# Fitting a helical minibinder to RdgC

An aspartate sat among the greasy side chains of the binding site on recombination-associated protein RdgC, from a Myxococcales bacterium. Around it lay strands and loops rich in phenylalanine, with arginines toward the edges. The binder was a helical protein of 68 residues.

Target sequence: MGAFQGGLTFRRYTVEGELPKDFRDRFHQGITKYTFRPIDPGGEEERALGWADALFPLEPEIFQERYRFDEYIVLSLRIDTLSVPGSLLKLYTEAECKRYMAEHQKETMNRYEKAEAKERVKLELRRKLLPGIKVIDMVWNLTEGQVRFFASAEKINMEFMELFEQTFELQLIPDSPFTAGLFGGPVLSEALKERLERVEPTVFVDADVMAAAMTEV

Starting binder: SIEELFEVRQQARNATSDAERIALLDKNLDRFEAEYDDFVEGSDDEEERDLYRVFFFFLKHVRDYLKQ

A model of the two together, with the target as the first chain:
């Protein structure tokens, strides 16, 4: 699937500030600094976001010759979520608690021991799961100072605005109070909305593999 | 249609070599270019026309980059 979420629904922004004379190098340096980096499964992050190539969003490097043409910059925002499903975490935590109690000859576990068991299970599951991936396009017309971002969700638009301002050191102003998340983007035809698709790959770990890895009860 | 542009973008993502990507883009961009004026004249939505143009030229730009 392409990266278009929700069809051609987008929010429009005006870019405030002047482009510096060296904007090509400055923007590329900013984009490189904030290029998407994968979640470390050994850490605690459940969400990561950064810039990605609009055609090849899984590639780790972004090339200026691809994203800039004519008066446009076309990039995507990539958002990965690495979330352990609650039901999976609960099931495997219960198994780990039983293993721990059997190993230590205990009939109960205190709050600290249960929390530690849950964290061990969470880390093991994080190493076995693949993140969910969202890719959301941005189209920036440099000469008109116009940005279109193809998401309607308020949280995602807020994250986008923050990243944009950090990357480019330019401020985004929503074009209308009515389009600033409360009223959505421009009205699009229903046919266009229905023809668009979004892919979020999510992979679950085999329960038997995880049980073997966590305990021998 | 704009949906067809997005389908071609997805096909290009799934291709296994740059030569395959270039061939795919060449074939489809020739067709899109032939249909461009009819689409633009047939659409009542200025935003739709502009977005079609931007993404058409984006794909063309990337095809040209891959040929370098």
């Amino acid at each position: 699937m392409g990266a278009f979420q929700g069809g051609l629904t987008f929010r429009r922004y005006t870019v405030e500030g002047e482009l510096p004379k060296d904007f090509r190098d400055r923007f590329h340096q900013g984009i490189t600094k904030y290029t998407f980096r994968p979640i470390d499964p050994g850490g605690e992050e459940e969400r990561a976001l950064g810039w990605a190539d609009a055609l090849f969003p899984l590639e780790p490097e972004i090339f200026q010759e691809r994203y800039r043409f004519d008066e446009y910059i076309v990039l995507s925002l990539r958002i990965d979520t690495l979330s352990v499903p609650g039901s999976l975490l609960k099931l495997y935590t219960e198994a780990e608690c039983k293993r721990y109690m059997a190993e230590h000859q205990k009939e109960t576990m205190n709050r600290y021991e249960k929390a530690e068991a849950k964290e061990r299970v969470k880390l093991e599951l994080r190493r076995k799961l693949l993140p969910g991936i969202k890719v959301i396009d941005m189209v920036w017309n440099l000469t008109e100072g116009q940005v279109r971002f193809f998401a309607s969700a308020e949280k995602i638009n807020m994250e986008f605005m923050e990243l944009f301002e950090q990357t480019f050191e330019l401020q985004l102003i929503p074009d209308s109070p009515f389009t600033a998340g409360l009223f959505g983007g421009p009205v699009l035809s229903e046919a266009l909305k229905e023809r668009l698709e979004r892919v979020e790959p999510t992979v679950f770990v085999d329960a038997d593999v995880m049980a073997a890895a966590m305990t021998e009860v | 249609s704009i949906e067809e542009l997005f389908e071609v973008r997805q096909q290009a993502r799934n291709a296994t070599s740059d030569a395959e990507r270039i061939a795919l883009l060449d074939k489809n961009l020739d067709r899109f270019e032939a249909e461009y004026d009819d689409f633009v004249e047939g659409s009542d939505d200025e935003e739709e026309r502009d977005l079609y143009r931007v993404f058409f030229f984006f794909l063309k730009h990337v095809r040209d980059y891959l040929k370098q």

All structures and outcomes here came from computational prediction, and none was measured in an experiment.

The binder's first helix reached the target's L8, L55 and that aspartate, D137. Its third helix ran from the target's R12 and R148, across V139 and F150, to F69 and R66. Each variant carried swaps in the binder and was compared with the baseline, the best design up to that point.

## 1. E47R and V54F

E47R with V54F ranked far worse than the starting design. Binder E47 had formed salt bridges with target R12 and R148, whereas arginine lost both and placed a positive charge near R12. Binder F54 added a contact with target V74, and the binder shifted. Charge repulsion was a likely cause, although the bulkier residue at 54 may have contributed.

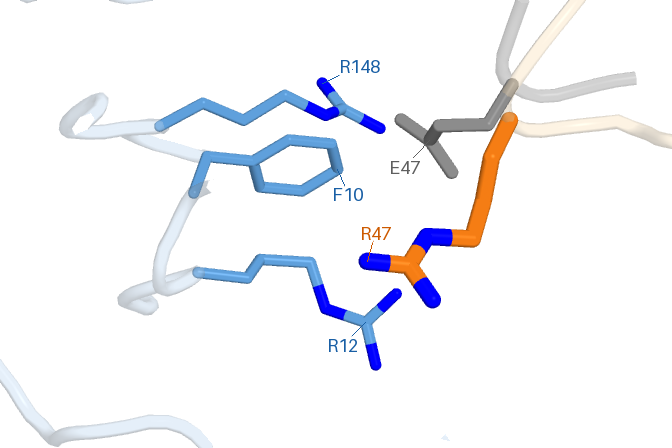
E47R beside target F10, R12 and R148, with the old side chain gray, the new one orange and target residues blue. In every panel, a dashed line is a polar contact in that particular model; only those that persist from model to model count as bonds in the text.

## 2. L51I and Y65I

Together, L51I and Y65I were predicted to improve binding, and they entered the baseline. Both isoleucines kept their predecessors' target partners: F10, R148 and F150 for position 51, and E65 and R66 for position 65. The binder settled differently, however, and its R13 gave up a backbone hydrogen bond to target L55 while gaining a salt bridge with D137 and contacts with S76 and V135. The benefit may have come from this repositioning.

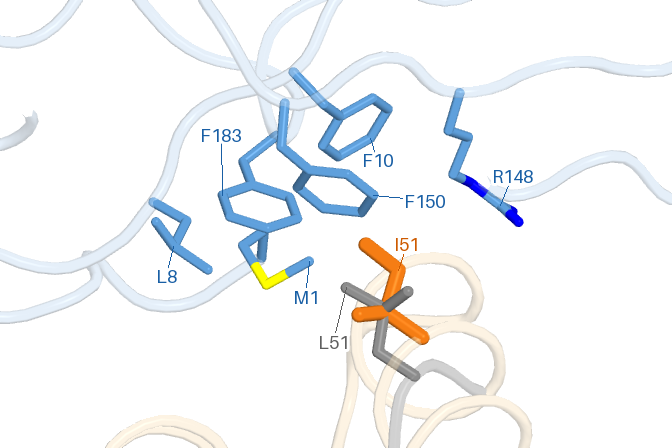
L51I among target L8, F10, R148 and F150.

## 3. E47D and F55Y

The variant carrying E47D and F55Y ranked better and became the baseline. The shorter acid at binder position 47 preserved the salt bridges with target R12 and R148. Binder Y55 still lay against target V139 and F150, and its hydroxyl offered a hydrogen bond to D137. Tyrosine suits a greasy patch bordered by an acid, but the gain could have come from either swap.

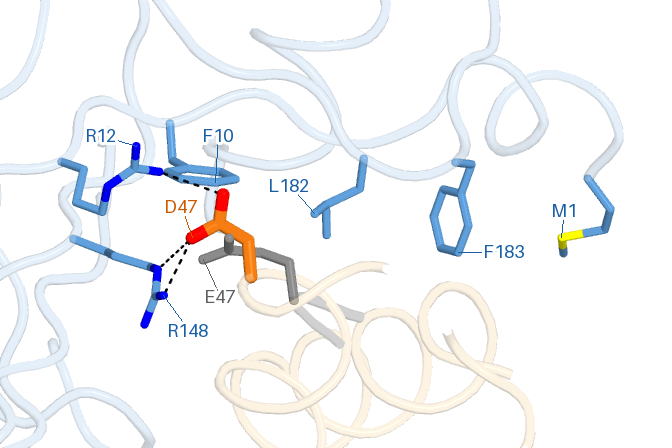
E47D with target F10, R12 and R148.

## 4. A12G and R13T

A12G and R13T were predicted to impair binding. Binder position 12 only grazed the target before and after. Binder R13, by contrast, had bonded to the backbone of target A54, paired with D137 and rested on P57 and V135. Threonine met only target L58 in an altered pose. Losing the long, charged side chain probably mattered, and glycine may also have loosened the helix.

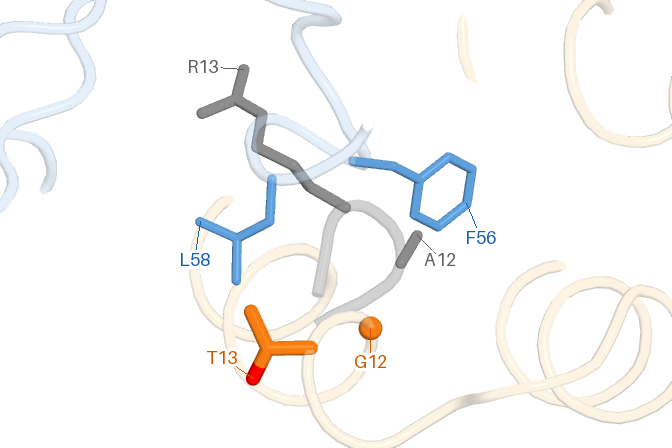
R13T and A12G near target F56 and L58, with the old binder laid onto the new pose.

## 5. A12I and Y55V

With A12I and Y55V, the design ranked far worse. Binder I12 made firmer contact with target L55, but binder V55 lost the tyrosine's contacts with target D137, V139 and F150, meeting F4 instead as the binder moved. Valine was probably too short to fill the ring's place.

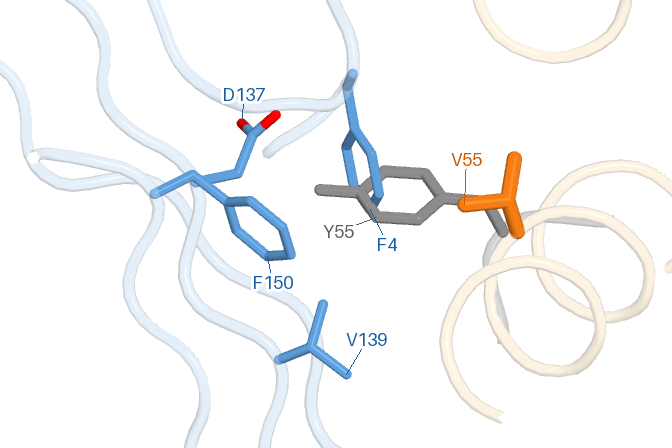
Y55V with target F4, D137, V139 and F150.

## 6. R9F and Y55F

R9F and Y55F left the ranking about level, so the baseline stood. Binder F9 replaced a salt bridge to target D137 with nonpolar contact along A54, L55 and D137. Binder F55 lost the hydrogen bond to D137 but still covered V139 and F150. This suggested that the ring at 55 mattered more than its hydroxyl, unless F9 compensated.

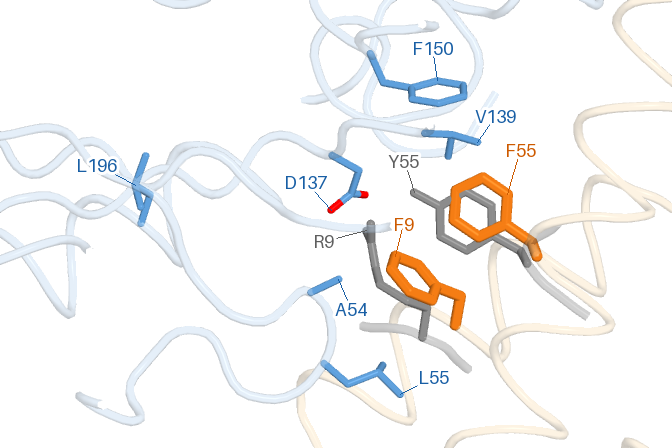
Y55F and R9F around target A54, L55, D137, V139 and F150.

## 7. D47E and H61F

The pair D47E and H61F ranked worse. Binder E47 retained the salt bridges with target R12 and R148. Binder F61 spread across target E65, R66, R68 and F69, but could not make histidine's hydrogen bond to the E65 backbone. That loss offered one explanation, and the longer acid at 47 another.

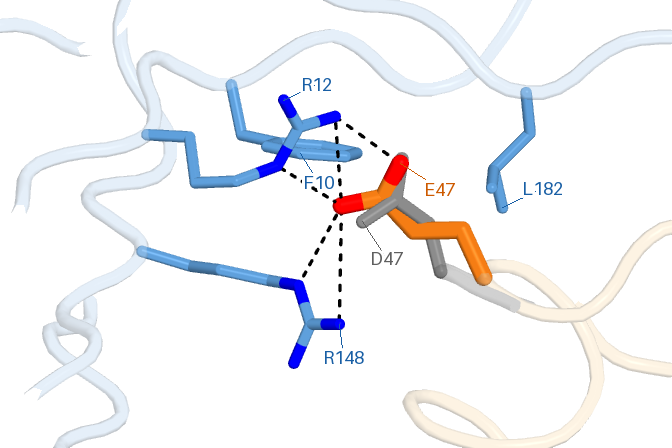
D47E with target F10, R12, R148 and L182.

## 8. E7R and R9F

Predicted binding was essentially unchanged by E7R and R9F, and neither was kept. Binder R7 merely brushed target F4, on which the glutamate had rested. Binder F9 again traded its salt bridge for contact with target A54, L55 and D137. The charge at 9 thus appeared dispensable, perhaps because binder R13 also paired with D137.

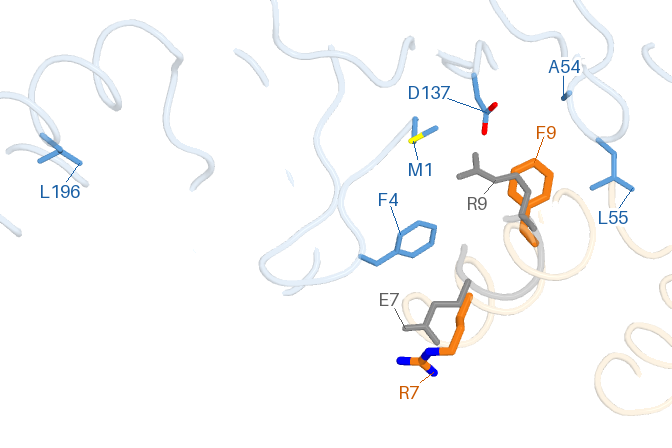
R9F and E7R near target F4, A54, L55 and D137.

## 9. I2L and N14F

I2L with N14F ranked about the same as the baseline, which was retained. Binder I2 had touched target L182, while leucine found no lasting partner. Binder position 14 made no stable contact as either residue, so the new ring had no evident role in the interface.

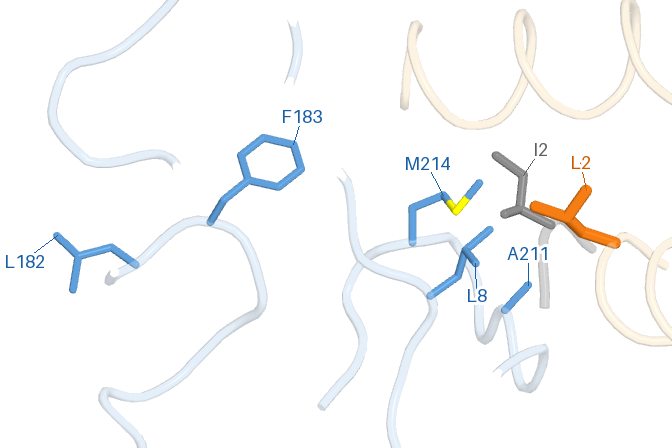
I2L near target L8, L182 and F183.

## 10. R13F and R53W

R13F and R53W were predicted to impair binding severely. In a changed pose, binder F13 lay against target P57, V203, V205 and V209, without arginine's bonds to A54 and D137. Binder W53 lost the hydrogen bond to target Y72 and found no steady replacement. The added hydrophobic contact apparently could not repay the loss of these polar links.

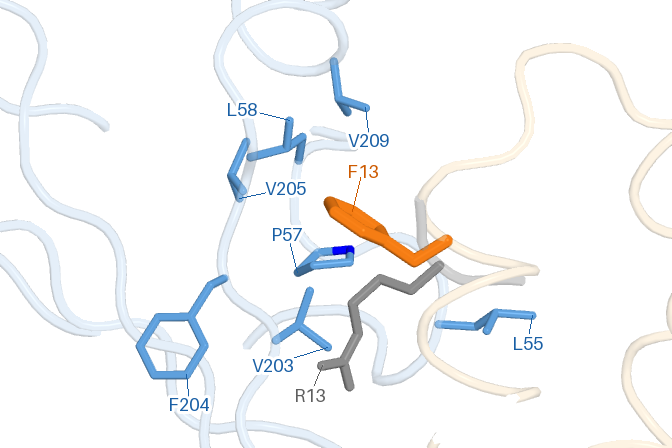
R13F with target P57, V203, V205 and V209, with the old binder laid onto the new pose.

## 11. E3F, R21E and F58L

The triple swap E3F, R21E and F58L ranked far worse. Binder F3 gained contact with target L8 and F183, but binder E21 let go of target F56. Binder L58 kept target L55 and V74 while losing A54 and F69, and the binder was displaced. Underfilling at 58 was plausible, though it could not be separated from the other swaps.

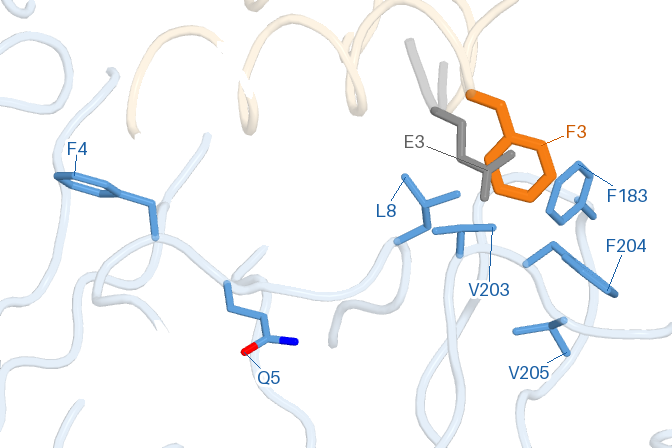
E3F among target F4, Q5, L8 and F183.

## 12. I2L, F57L and F58Y

I2L, F57L and F58Y ranked better as a set, and all were carried forward. Binder L2 met target F183 instead of L182, which binder F6 now reached. Binder L57 kept contact with target F69, and binder Y58 occupied the same site among target A54, L55, F69 and V74. These small contact changes did not clearly explain the gain. Since I2L had brought none in variant 9, positions 57 and 58 were the likelier source.

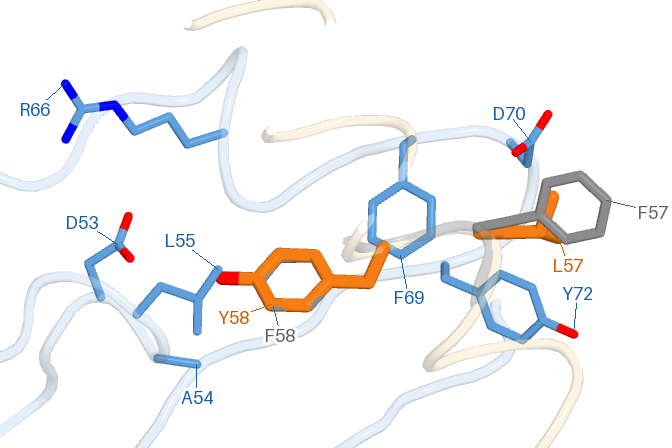
F58Y and F57L beside target A54, L55, F69 and Y72.

## 13. D47E, Y58F and I65Y

Restoring three starting residues through D47E, Y58F and I65Y was predicted to impair binding. Binder E47 kept its salt bridges, and binder Y65 still met target E65 and R66. Binder F58 lost target L55, while the first helix lost contacts with target F150 and F183. The result supported the baseline's combination without singling out one residue.

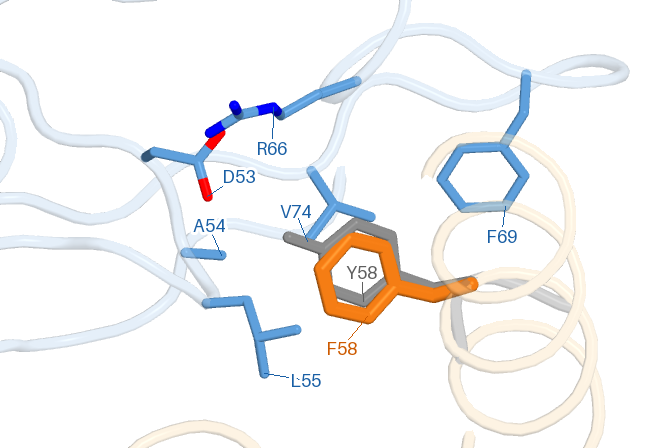
Y58F with target A54, L55, F69 and V74.

## 14. L2M and Y58I

L2M and Y58I ranked far worse. Binder M2 left target F183 and only skimmed L8. Binder I58 retained target L55, F69 and V74 but no longer reached A54. Like leucine in variant 11, isoleucine may have filled this site less well than a broad ring, although neither was tested alone.

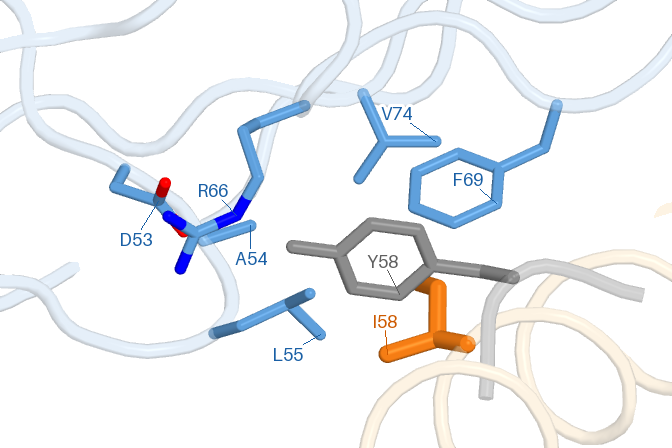
Y58I with target A54, L55, F69 and V74.

## 15. E7I and H61V

The variant with E7I and H61V ranked worse. Binder I7 left target F4 for glancing contacts with R195, L196 and V199. Binder V61 held only target F69, losing R66 and the hydrogen bond to the E65 backbone. Both replacements of histidine had removed that bond and accompanied a decline, suggesting that it was useful.

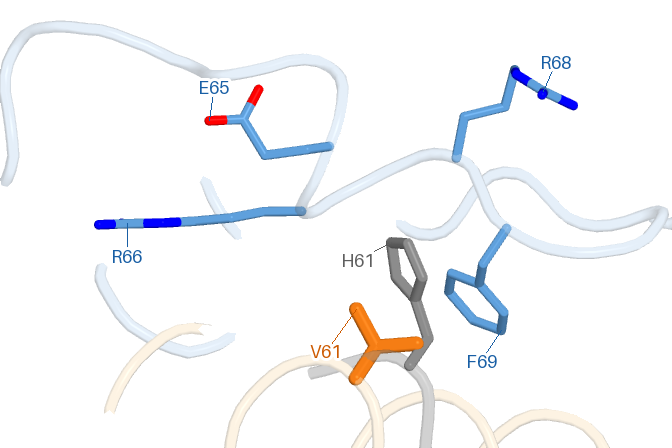
H61V with target E65, R66, R68 and F69.

## The resulting design

The best design was variant 12, which carried I2L, E47D, L51I, F55Y, F57L, F58Y and Y65I. It ranked far better than the start, and its interface was predicted with confidence.

Final binder: SLEELFEVRQQARNATSDAERIALLDKNLDRFEAEYDDFVEGSDDEDERDIYRVYFLYLKHVRDILKQ

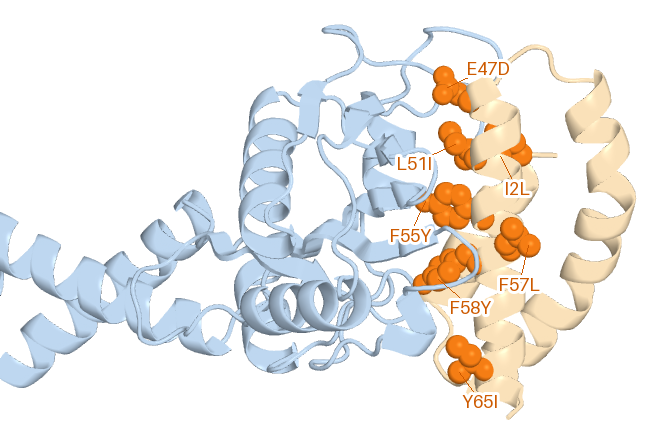
The whole final complex, with the target pale blue, the binder pale orange and side chains that differ from the start as orange spheres.

## What the target wanted

The predictions favored aromatic rings at binder positions 55 and 58, the first against target V139 and F150 and the second among A54, L55, F69 and V74. The best design had tyrosine at both, although phenylalanine appeared tolerable at 55. Isoleucines at binder positions 51 and 65 and leucine at 57 supported this core.

Around it, the favored binder residues were an acid at 47, probably aspartate, facing target R12 and R148; arginine at 13, reaching D137 and the A54 backbone; and histidine at 61, bonding to the E65 backbone. Binder positions 9 and 14 seemed more permissive.

The changes to avoid were a positive charge at 47, aliphatic replacements at 55 or 58, and loss of the polar side chains at 13 or 61. Because swaps were always tested in combination, each preference remained an inference from predicted binding.